Our target is a bacterial transcriptional regulator of the AsnC family: MGLSASAAHRRLQRLWRSGVIEAQVAVVNPKLVGRPLVMIVGVEIERERPEDLHELKRWLAAEPAVQQAWYVTGESDFTLVITARDAEDYDAFMQRLVAENRNVRRFRTSMALSTLKRGLAVPVEE

We start from this 90-residue minibinder: SQAERAIRIAGELEANSPNEDHRNQGQVLHYFLKKDAAGTEGTPKEFVLYWYRRSLGLLKHAAKIASPADGKILLDYMKTLLEEYRRAAQ

Modelled complex:
Amino acid sequence: MGLSASAAHRRLQRLWRSGVIEAQVAVVNPKLVGRPLVMIVGVEIERERPEDLHELKRWLAAEPAVQQAWYVTGESDFTLVITARDAEDYDAFMQRLVAENRNVRRFRTSMALSTLKRGLAVPVEE
Amino acid sequence: SQAERAIRIAGELEANSPNEDHRNQGQVLHYFLKKDAAGTEGTPKEFVLYWYRRSLGLLKHAAKIASPADGKILLDYMKTLLEEYRRAAQ
Repeated sequence: MGLSASAAHRRLQRLWRSGVIEAQVAVVNPKLVGRPLVMIVGVEIERERPEDLHELKRWLAAEPAVQQAWYVTGESDFTLVITARDAEDYDAFMQRLVAENRNVRRFRTSMALSTLKRGLAVPVEE
Repeated sequence: SQAERAIRIAGELEANSPNEDHRNQGQVLHYFLKKDAAGTEGTPKEFVLYWYRRSLGLLKHAAKIASPADGKILLDYMKTLLEEYRRAAQ
């Protein structure tokens, strides 16, 4: 037996207010919107002071080409997922990243050869 | 030269591969091989090393999707670039 439309609406509003639901987004196929190039970029930084980290985080958050970004443990300090129209578009993004962020020391790039799984789903207990 | 042959093969992958993913991979290789051929003067060492690593990875994959004859040419060029990378890293 399912919920009525009114009851379902009220439940969704409670999930939003509680923060259980953070966003409602479409999962878009980048190829079909003219951005078929997907690059995974590891970025290493020079300085880990809070103000330097905040500056880079703000820059990354504002960049439309950056689909996802994380501050991570390991060999890189940040891991990014970038979409681009082609290699020239991606190269221009990387040049801006380096030119506008003197805290960037090194980076490495992996080109996604095929997409096996893309999603935001999080398993929940029954 | 080895570089010129590799650039030609990448352009053919970009233009002629029936698989769209392979055409995109060819486009990326083609662009960066041409850019790398323009030289590295004035470029910081860590970014030069990044350019080598990027090209080596792209060449390795392109050799798998190209014809056997073209794949061999790409692998031979990859071998040359690996030697250059090791010298640059010293």

Let's look at the site. A target helix presents Ala87, Tyr90, Met94 and Val98 alongside the acidic Glu88 and Asp91. The target's strands add Leu37, Met39 and the stretch from Arg105 to Met111, and its Lys31 and Leu113 lie nearby. The binder meets this surface with its second and third helices.

Every structure and binding change you will see is computed, and none is measured. We compare each variant with the parent sequence, meaning the best design so far. Mutations are always in the binder.

## Alanine at 31

We begin with p.Tyr31Ala, in helix 2. The tyrosine rests against target Ala87, Glu88 and Asp91 and hydrogen-bonds to Asp91. Were the binder to take on this mutation, the predicted result would be a large loss of binding. No reliable bound arrangement emerges, probably because a methyl group replaces neither ring nor hydroxyl.

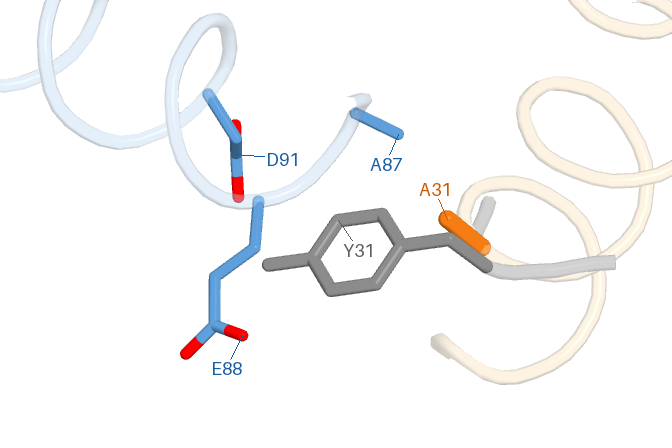
Here p.Tyr31Ala is overlaid on the parent pose, with the old side chain gray, the new one orange, and target Ala87, Glu88 and Asp91 blue. Throughout, dashed lines are the polar contacts of just the one model drawn; the text follows the consensus of the predictions, so the two can differ.

## Asparagine at 61

In helix 3, p.His61Asn replaces a histidine touching target Leu113. Modelled in complex, this variant seems no different as a binder. Asparagine still reaches that leucine, so the ring looks dispensable. After a tie, we keep the parent sequence.

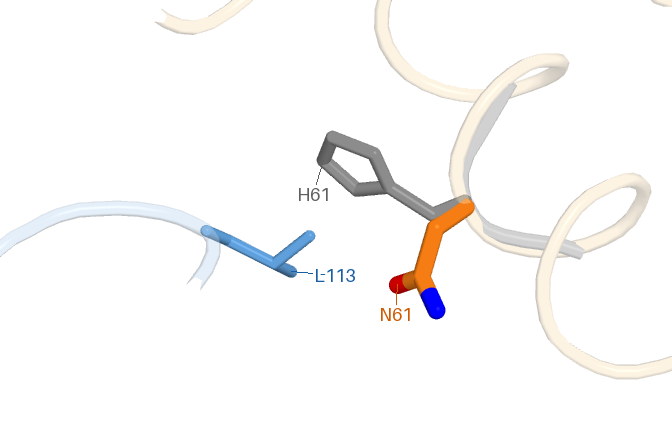
We see p.His61Asn beside target Leu113.

## Leucine at 31

With p.Tyr31Leu, an aliphatic side chain replaces the ring lying on target Ala87, Glu88 and Asp91. When this is modelled, the complex is greatly destabilized. The binder cannot be placed with confidence, suggesting that hydrophobicity alone does not satisfy this partly acidic patch.

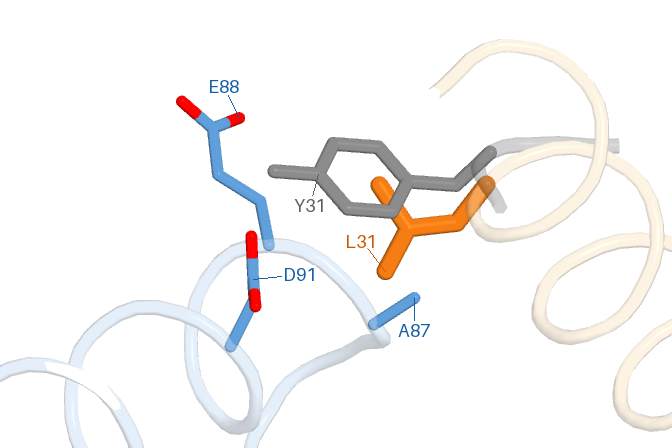
The p.Tyr31Leu variant is overlaid on the parent pose by target Ala87, Glu88 and Asp91.

## Methionine at 50

In helix 3, p.Tyr50Met removes a tyrosine that lies along target Phe107, Arg108 and Thr109 and hydrogen-bonds to the threonine. By the calculation, the mutation appears neutral. Methionine touches target Arg106 and Phe107, while binder Val28 picks up target Met39, perhaps offsetting the lost bond.

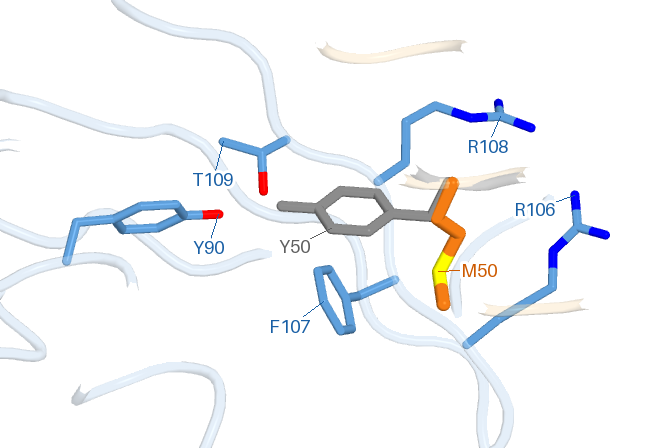
Target Tyr90 and Arg106 through Thr109 accompany p.Tyr50Met.

## Lysine at 53

Next, p.Arg53Lys changes a helix 3 arginine that only grazes target Phe107. It may leave the binder about as potent in predicted binding as the parent sequence. Lysine keeps the positive charge and sits near target Arg108, which presumably offers it no attraction.

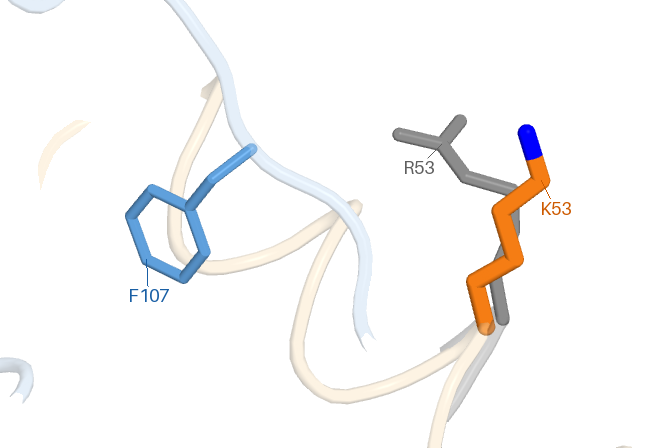
Here is p.Arg53Lys with target Phe107.

## Histidine at 31

The mutation p.Tyr31His puts a smaller polar ring where tyrosine meets target Ala87, Glu88 and Asp91. Relative to the parent sequence, it weakens the computed association. The loss is milder than with alanine or leucine, so a ring may recover part of tyrosine's role, though the pose is too uncertain to tell.

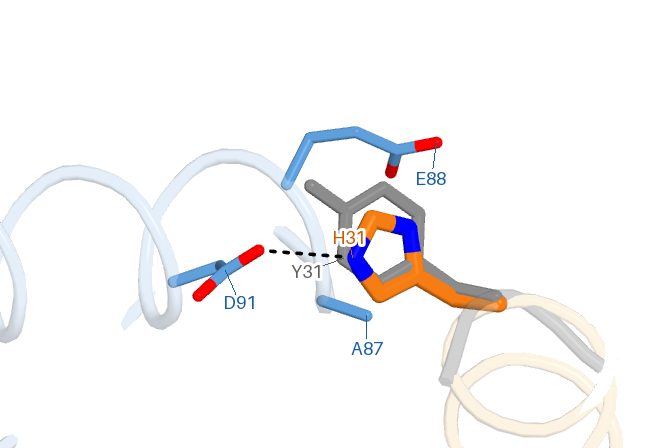
Target Ala87, Glu88 and Asp91 frame p.Tyr31His.

## Isoleucine at 32

Next door, p.Phe32Ile replaces a ring that leans on target Tyr90 and Asp91. Were the binder to adopt it, we would expect a loss of binding. Isoleucine makes no lasting contact, and binder Lys35 stops packing against target Asp91. The shorter, branched side chain probably lacks the reach.

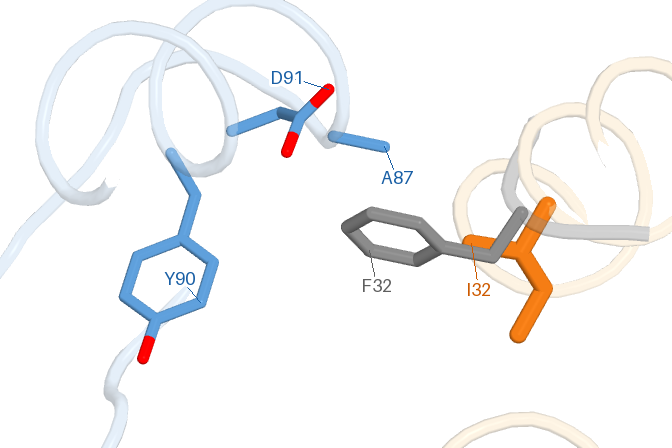
We see p.Phe32Ile with target Ala87, Tyr90 and Asp91.

## Alanine at 21

Early in helix 2, p.Asp21Ala removes a salt bridge to target Lys31. The modelled variant is seemingly a weaker binder. Alanine just brushes target Leu113, and binder Glu20 takes over the bridge, apparently without making up for the aspartate.

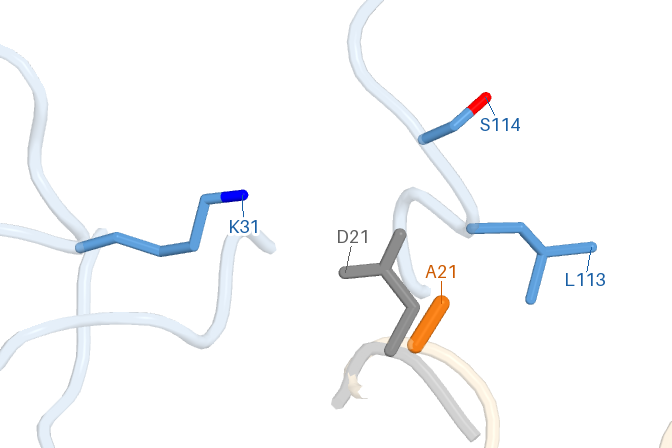
Here p.Asp21Ala appears with target Lys31, Leu113 and Ser114.

## Methionine at 25

Now take p.Gln25Met. This helix 2 glutamine touches target Met111 and Leu113 and hydrogen-bonds to the leucine's backbone. When the mutation is modelled, the complex is essentially unaffected. Methionine retains the leucine contact, and new packing of binder Asn24 and Val28 on target Leu37 and Met39, respectively, may compensate for the bond.

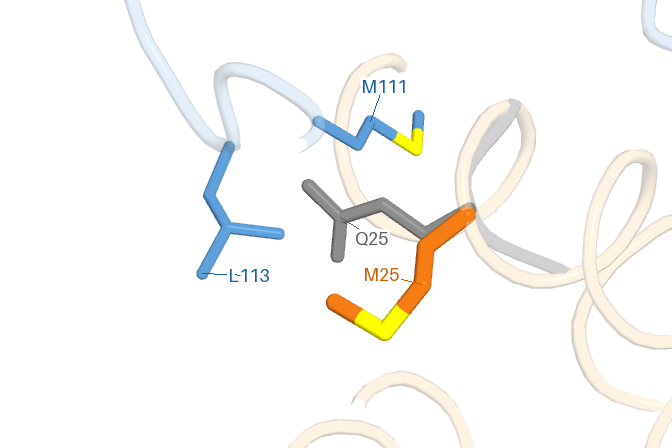
Target Met111 and Leu113 are drawn beside p.Gln25Met.

## Serine at 28

The mutation p.Val28Ser alters a helix 2 valine nestled among target Leu37, Ala87 and Met111. In the prediction, it appears to compromise binding severely. No dependable pose results, and serine is plausibly too small and polar for these hydrophobic neighbours.

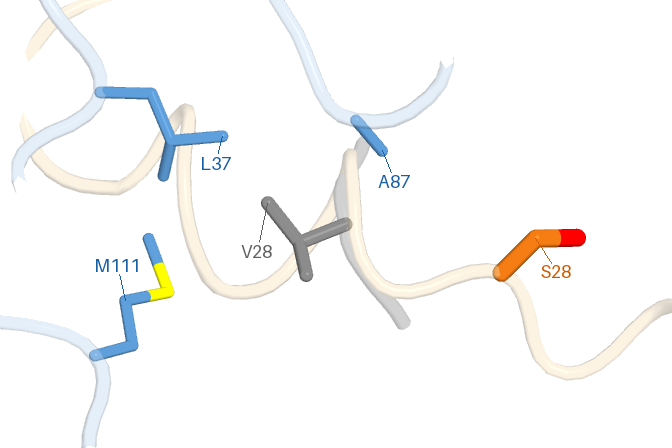
The p.Val28Ser variant is overlaid on the parent pose by target Leu37, Ala87 and Met111.

## Tryptophan at 21

With p.Asp21Trp, a large aromatic replaces the aspartate paired with target Lys31. This may render the binder far less potent in predicted binding. Its placement is uncertain, but since it fares worse than alanine, bulk likely adds to the cost of losing the charge.

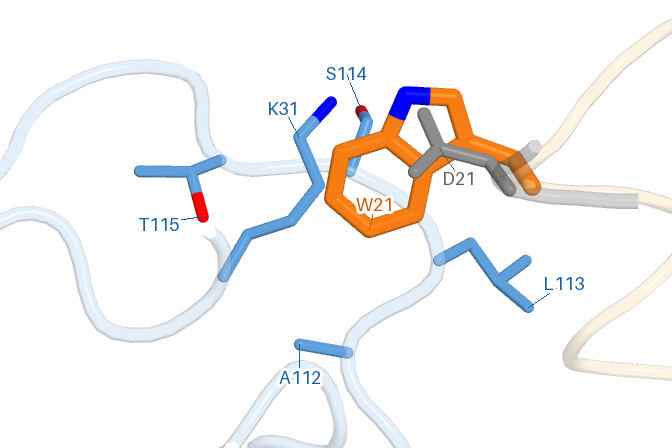
We see p.Asp21Trp with target Lys31 and Ala112 through Thr115.

## Glutamine at 28

The mutation p.Val28Gln lengthens the side chain facing target Leu37, Ala87 and Met111. Relative to the parent sequence, it greatly weakens the modelled association. We get no trustworthy arrangement, perhaps because an amide finds few hydrogen-bond partners here.

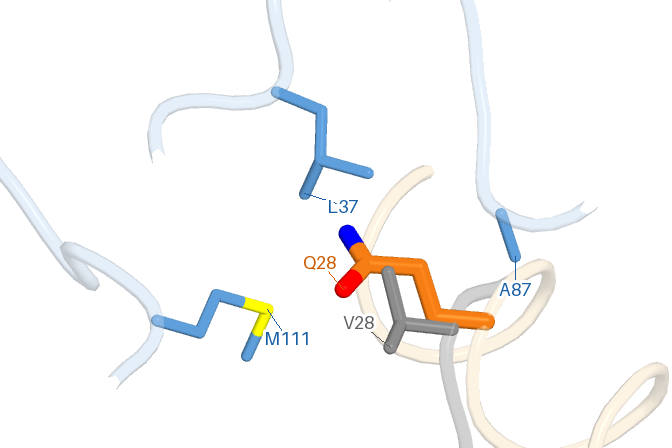
Target Leu37, Ala87 and Met111 frame p.Val28Gln.

## Glutamate at 28

Then p.Val28Glu brings a charge to valine's place against target Leu37, Ala87 and Met111. Were the binder to carry it, the expected result would be a steep loss of binding. Again the pose is unresolved. Burying a carboxylate is costly, and all three substitutions point to a need for nonpolar packing.

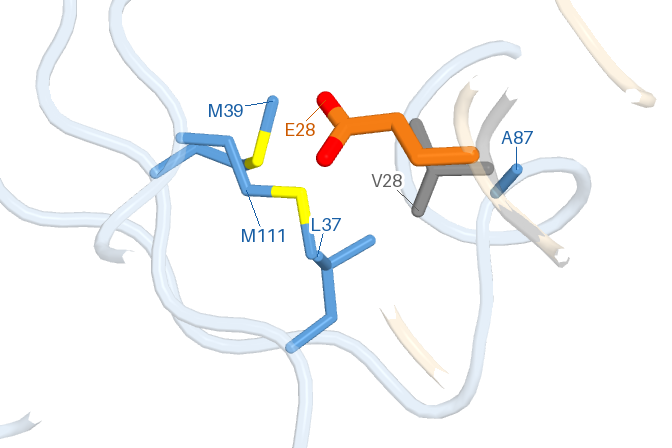
Here p.Val28Glu is overlaid on the parent pose by target Leu37, Met39, Ala87 and Met111.

## Alanine at 27

In helix 2, p.Gln27Ala trims a glutamine that touches target Asp86 and Ala87 and hydrogen-bonds to the latter's backbone. Modelled with the target, this variant seems a weaker binder. Alanine holds no consistent contact, so the amide's reach and bond probably matter.

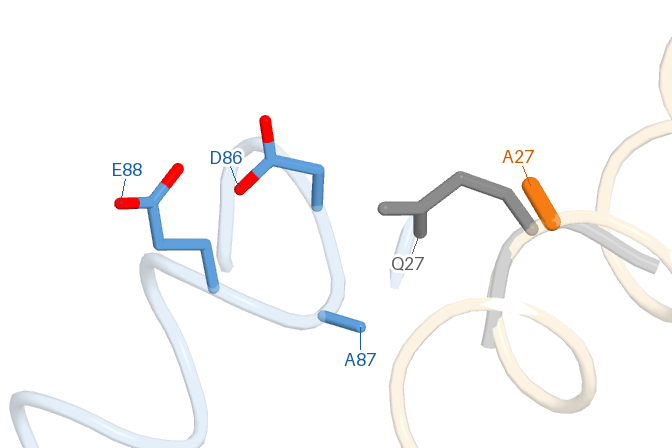
We see p.Gln27Ala with target Asp86, Ala87 and Glu88.

## Arginine at 27

With p.Gln27Arg, a positive charge replaces that glutamine beside target Asp86 and Ala87. When it is modelled, the complex is strongly destabilized, leaving no credible pose. Despite the nearby acids, a fitted backbone hydrogen bond seems to count for more than opposite charge.

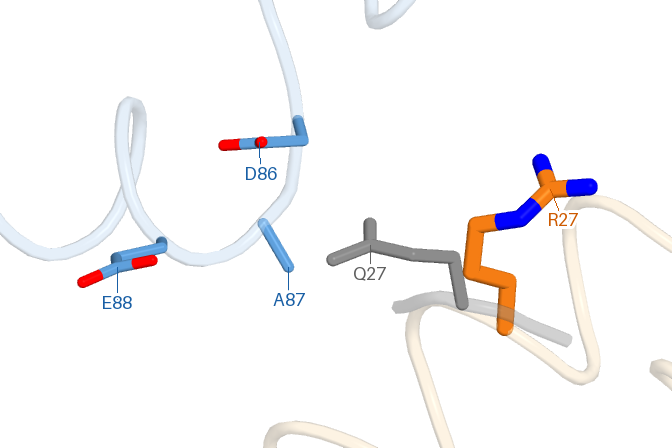
Target Asp86, Ala87 and Glu88 accompany p.Gln27Arg.

## Aspartate at 50

The mutation p.Tyr50Asp puts a short acid where tyrosine lies along target Phe107, Arg108 and Thr109. By the calculation, it appears to boost binding, and this variant becomes the parent sequence.

Aspartate keeps the contact with target Phe107 and hydrogen-bonds to both the side chain and backbone of Thr109. Binder Phe47 also gains target Met94, although binder Phe32 loses target Tyr90. Since methionine merely tied, a compact hydrogen-bond acceptor may suit this strand better than bulk.

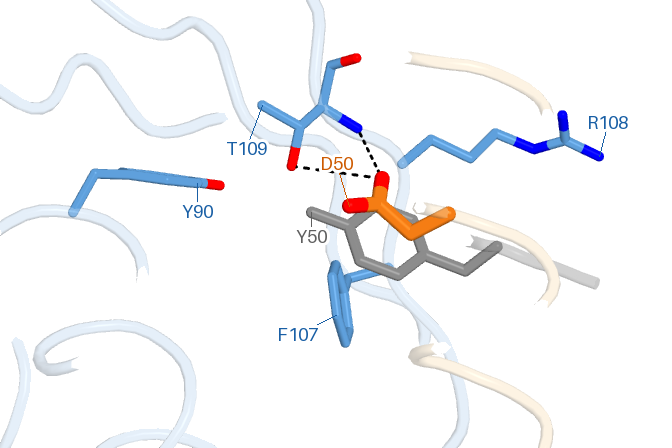
Here is p.Tyr50Asp with target Tyr90, Phe107, Arg108 and Thr109.

## Leucine at 36

On that background, p.Asp36Leu changes a helix 2 aspartate with no stable target contact. It may render the binder more potent in predicted binding, and we carry it forward too.

Leucine makes no stable contact either, so direct interactions do not explain the gain. Elsewhere, binder Phe32 regains target Tyr90, and binder Asp50 bonds to that tyrosine while losing its bond to the backbone of target Thr109. Perhaps leucine, which favors helices more than aspartate does, helps the binder settle.

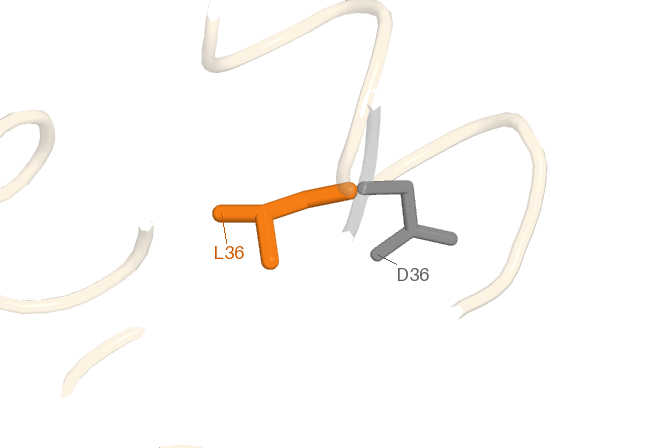
We see p.Asp36Leu with no target residue close enough to draw.

## Aspartate at 20

The mutation p.Glu20Asp shortens a helix 2 side chain resting on target Lys31. Relative to the parent sequence, it leaves the computed association about the same, and we do not keep it. Aspartate loses the contact, while binder Asn24 gains a bond to the backbone of target Pro36, possibly an even trade.

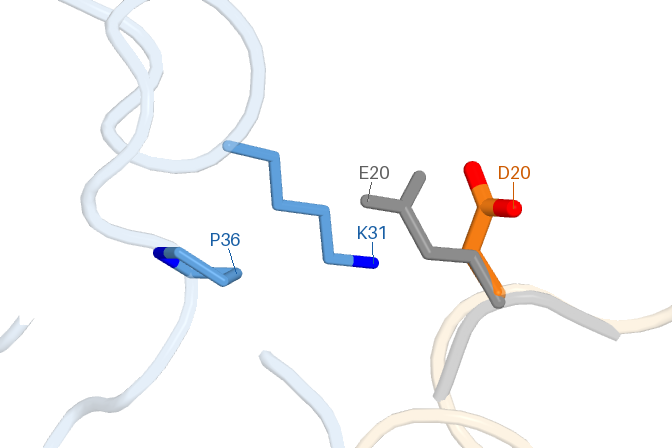
Target Lys31 and Pro36 are drawn with p.Glu20Asp.

## What the target asks for

The best design carries p.Tyr50Asp and p.Asp36Leu and, with a confidently modelled interface, is predicted to bind far better than the start: SQAERAIRIAGELEANSPNEDHRNQGQVLHYFLKKLAAGTEGTPKEFVLDWYRRSLGLLKHAAKIASPADGKILLDYMKTLLEEYRRAAQ

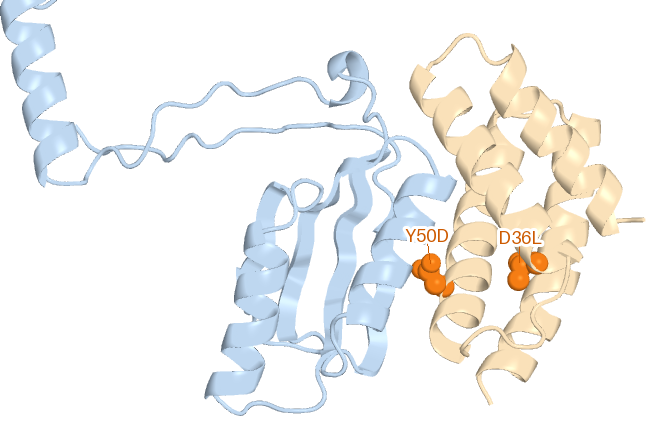
The whole complex shows the target in pale blue and the binder in pale orange, with p.Asp36Leu and p.Tyr50Asp as orange spheres.

On binder helix 2, the predictions favor a nonpolar valine at 28 against target Leu37, Ala87 and Met111, tyrosine at 31 bonding to target Asp91, and phenylalanine at 32 reaching target Tyr90. They also favor two polar anchors: glutamine at 27 for the backbone of target Ala87, and aspartate at 21 for target Lys31. Leucine beats aspartate at 36, apparently indirectly.

On helix 3, they favor a short hydrogen-bonding acid at 50. In the final model, binder Phe47 covers target Met94, Val98 and Phe107, and binder Arg54 bonds to target Tyr90 and Thr109, though no variant tests either position. Binder positions 20, 25, 53 and 61 each tolerate the one substitution tried.

The predictions argue against polar side chains at 28, smaller replacements for the rings at 31 and 32, alanine or arginine at 27, and giving up the charge at 21, especially for something bulky.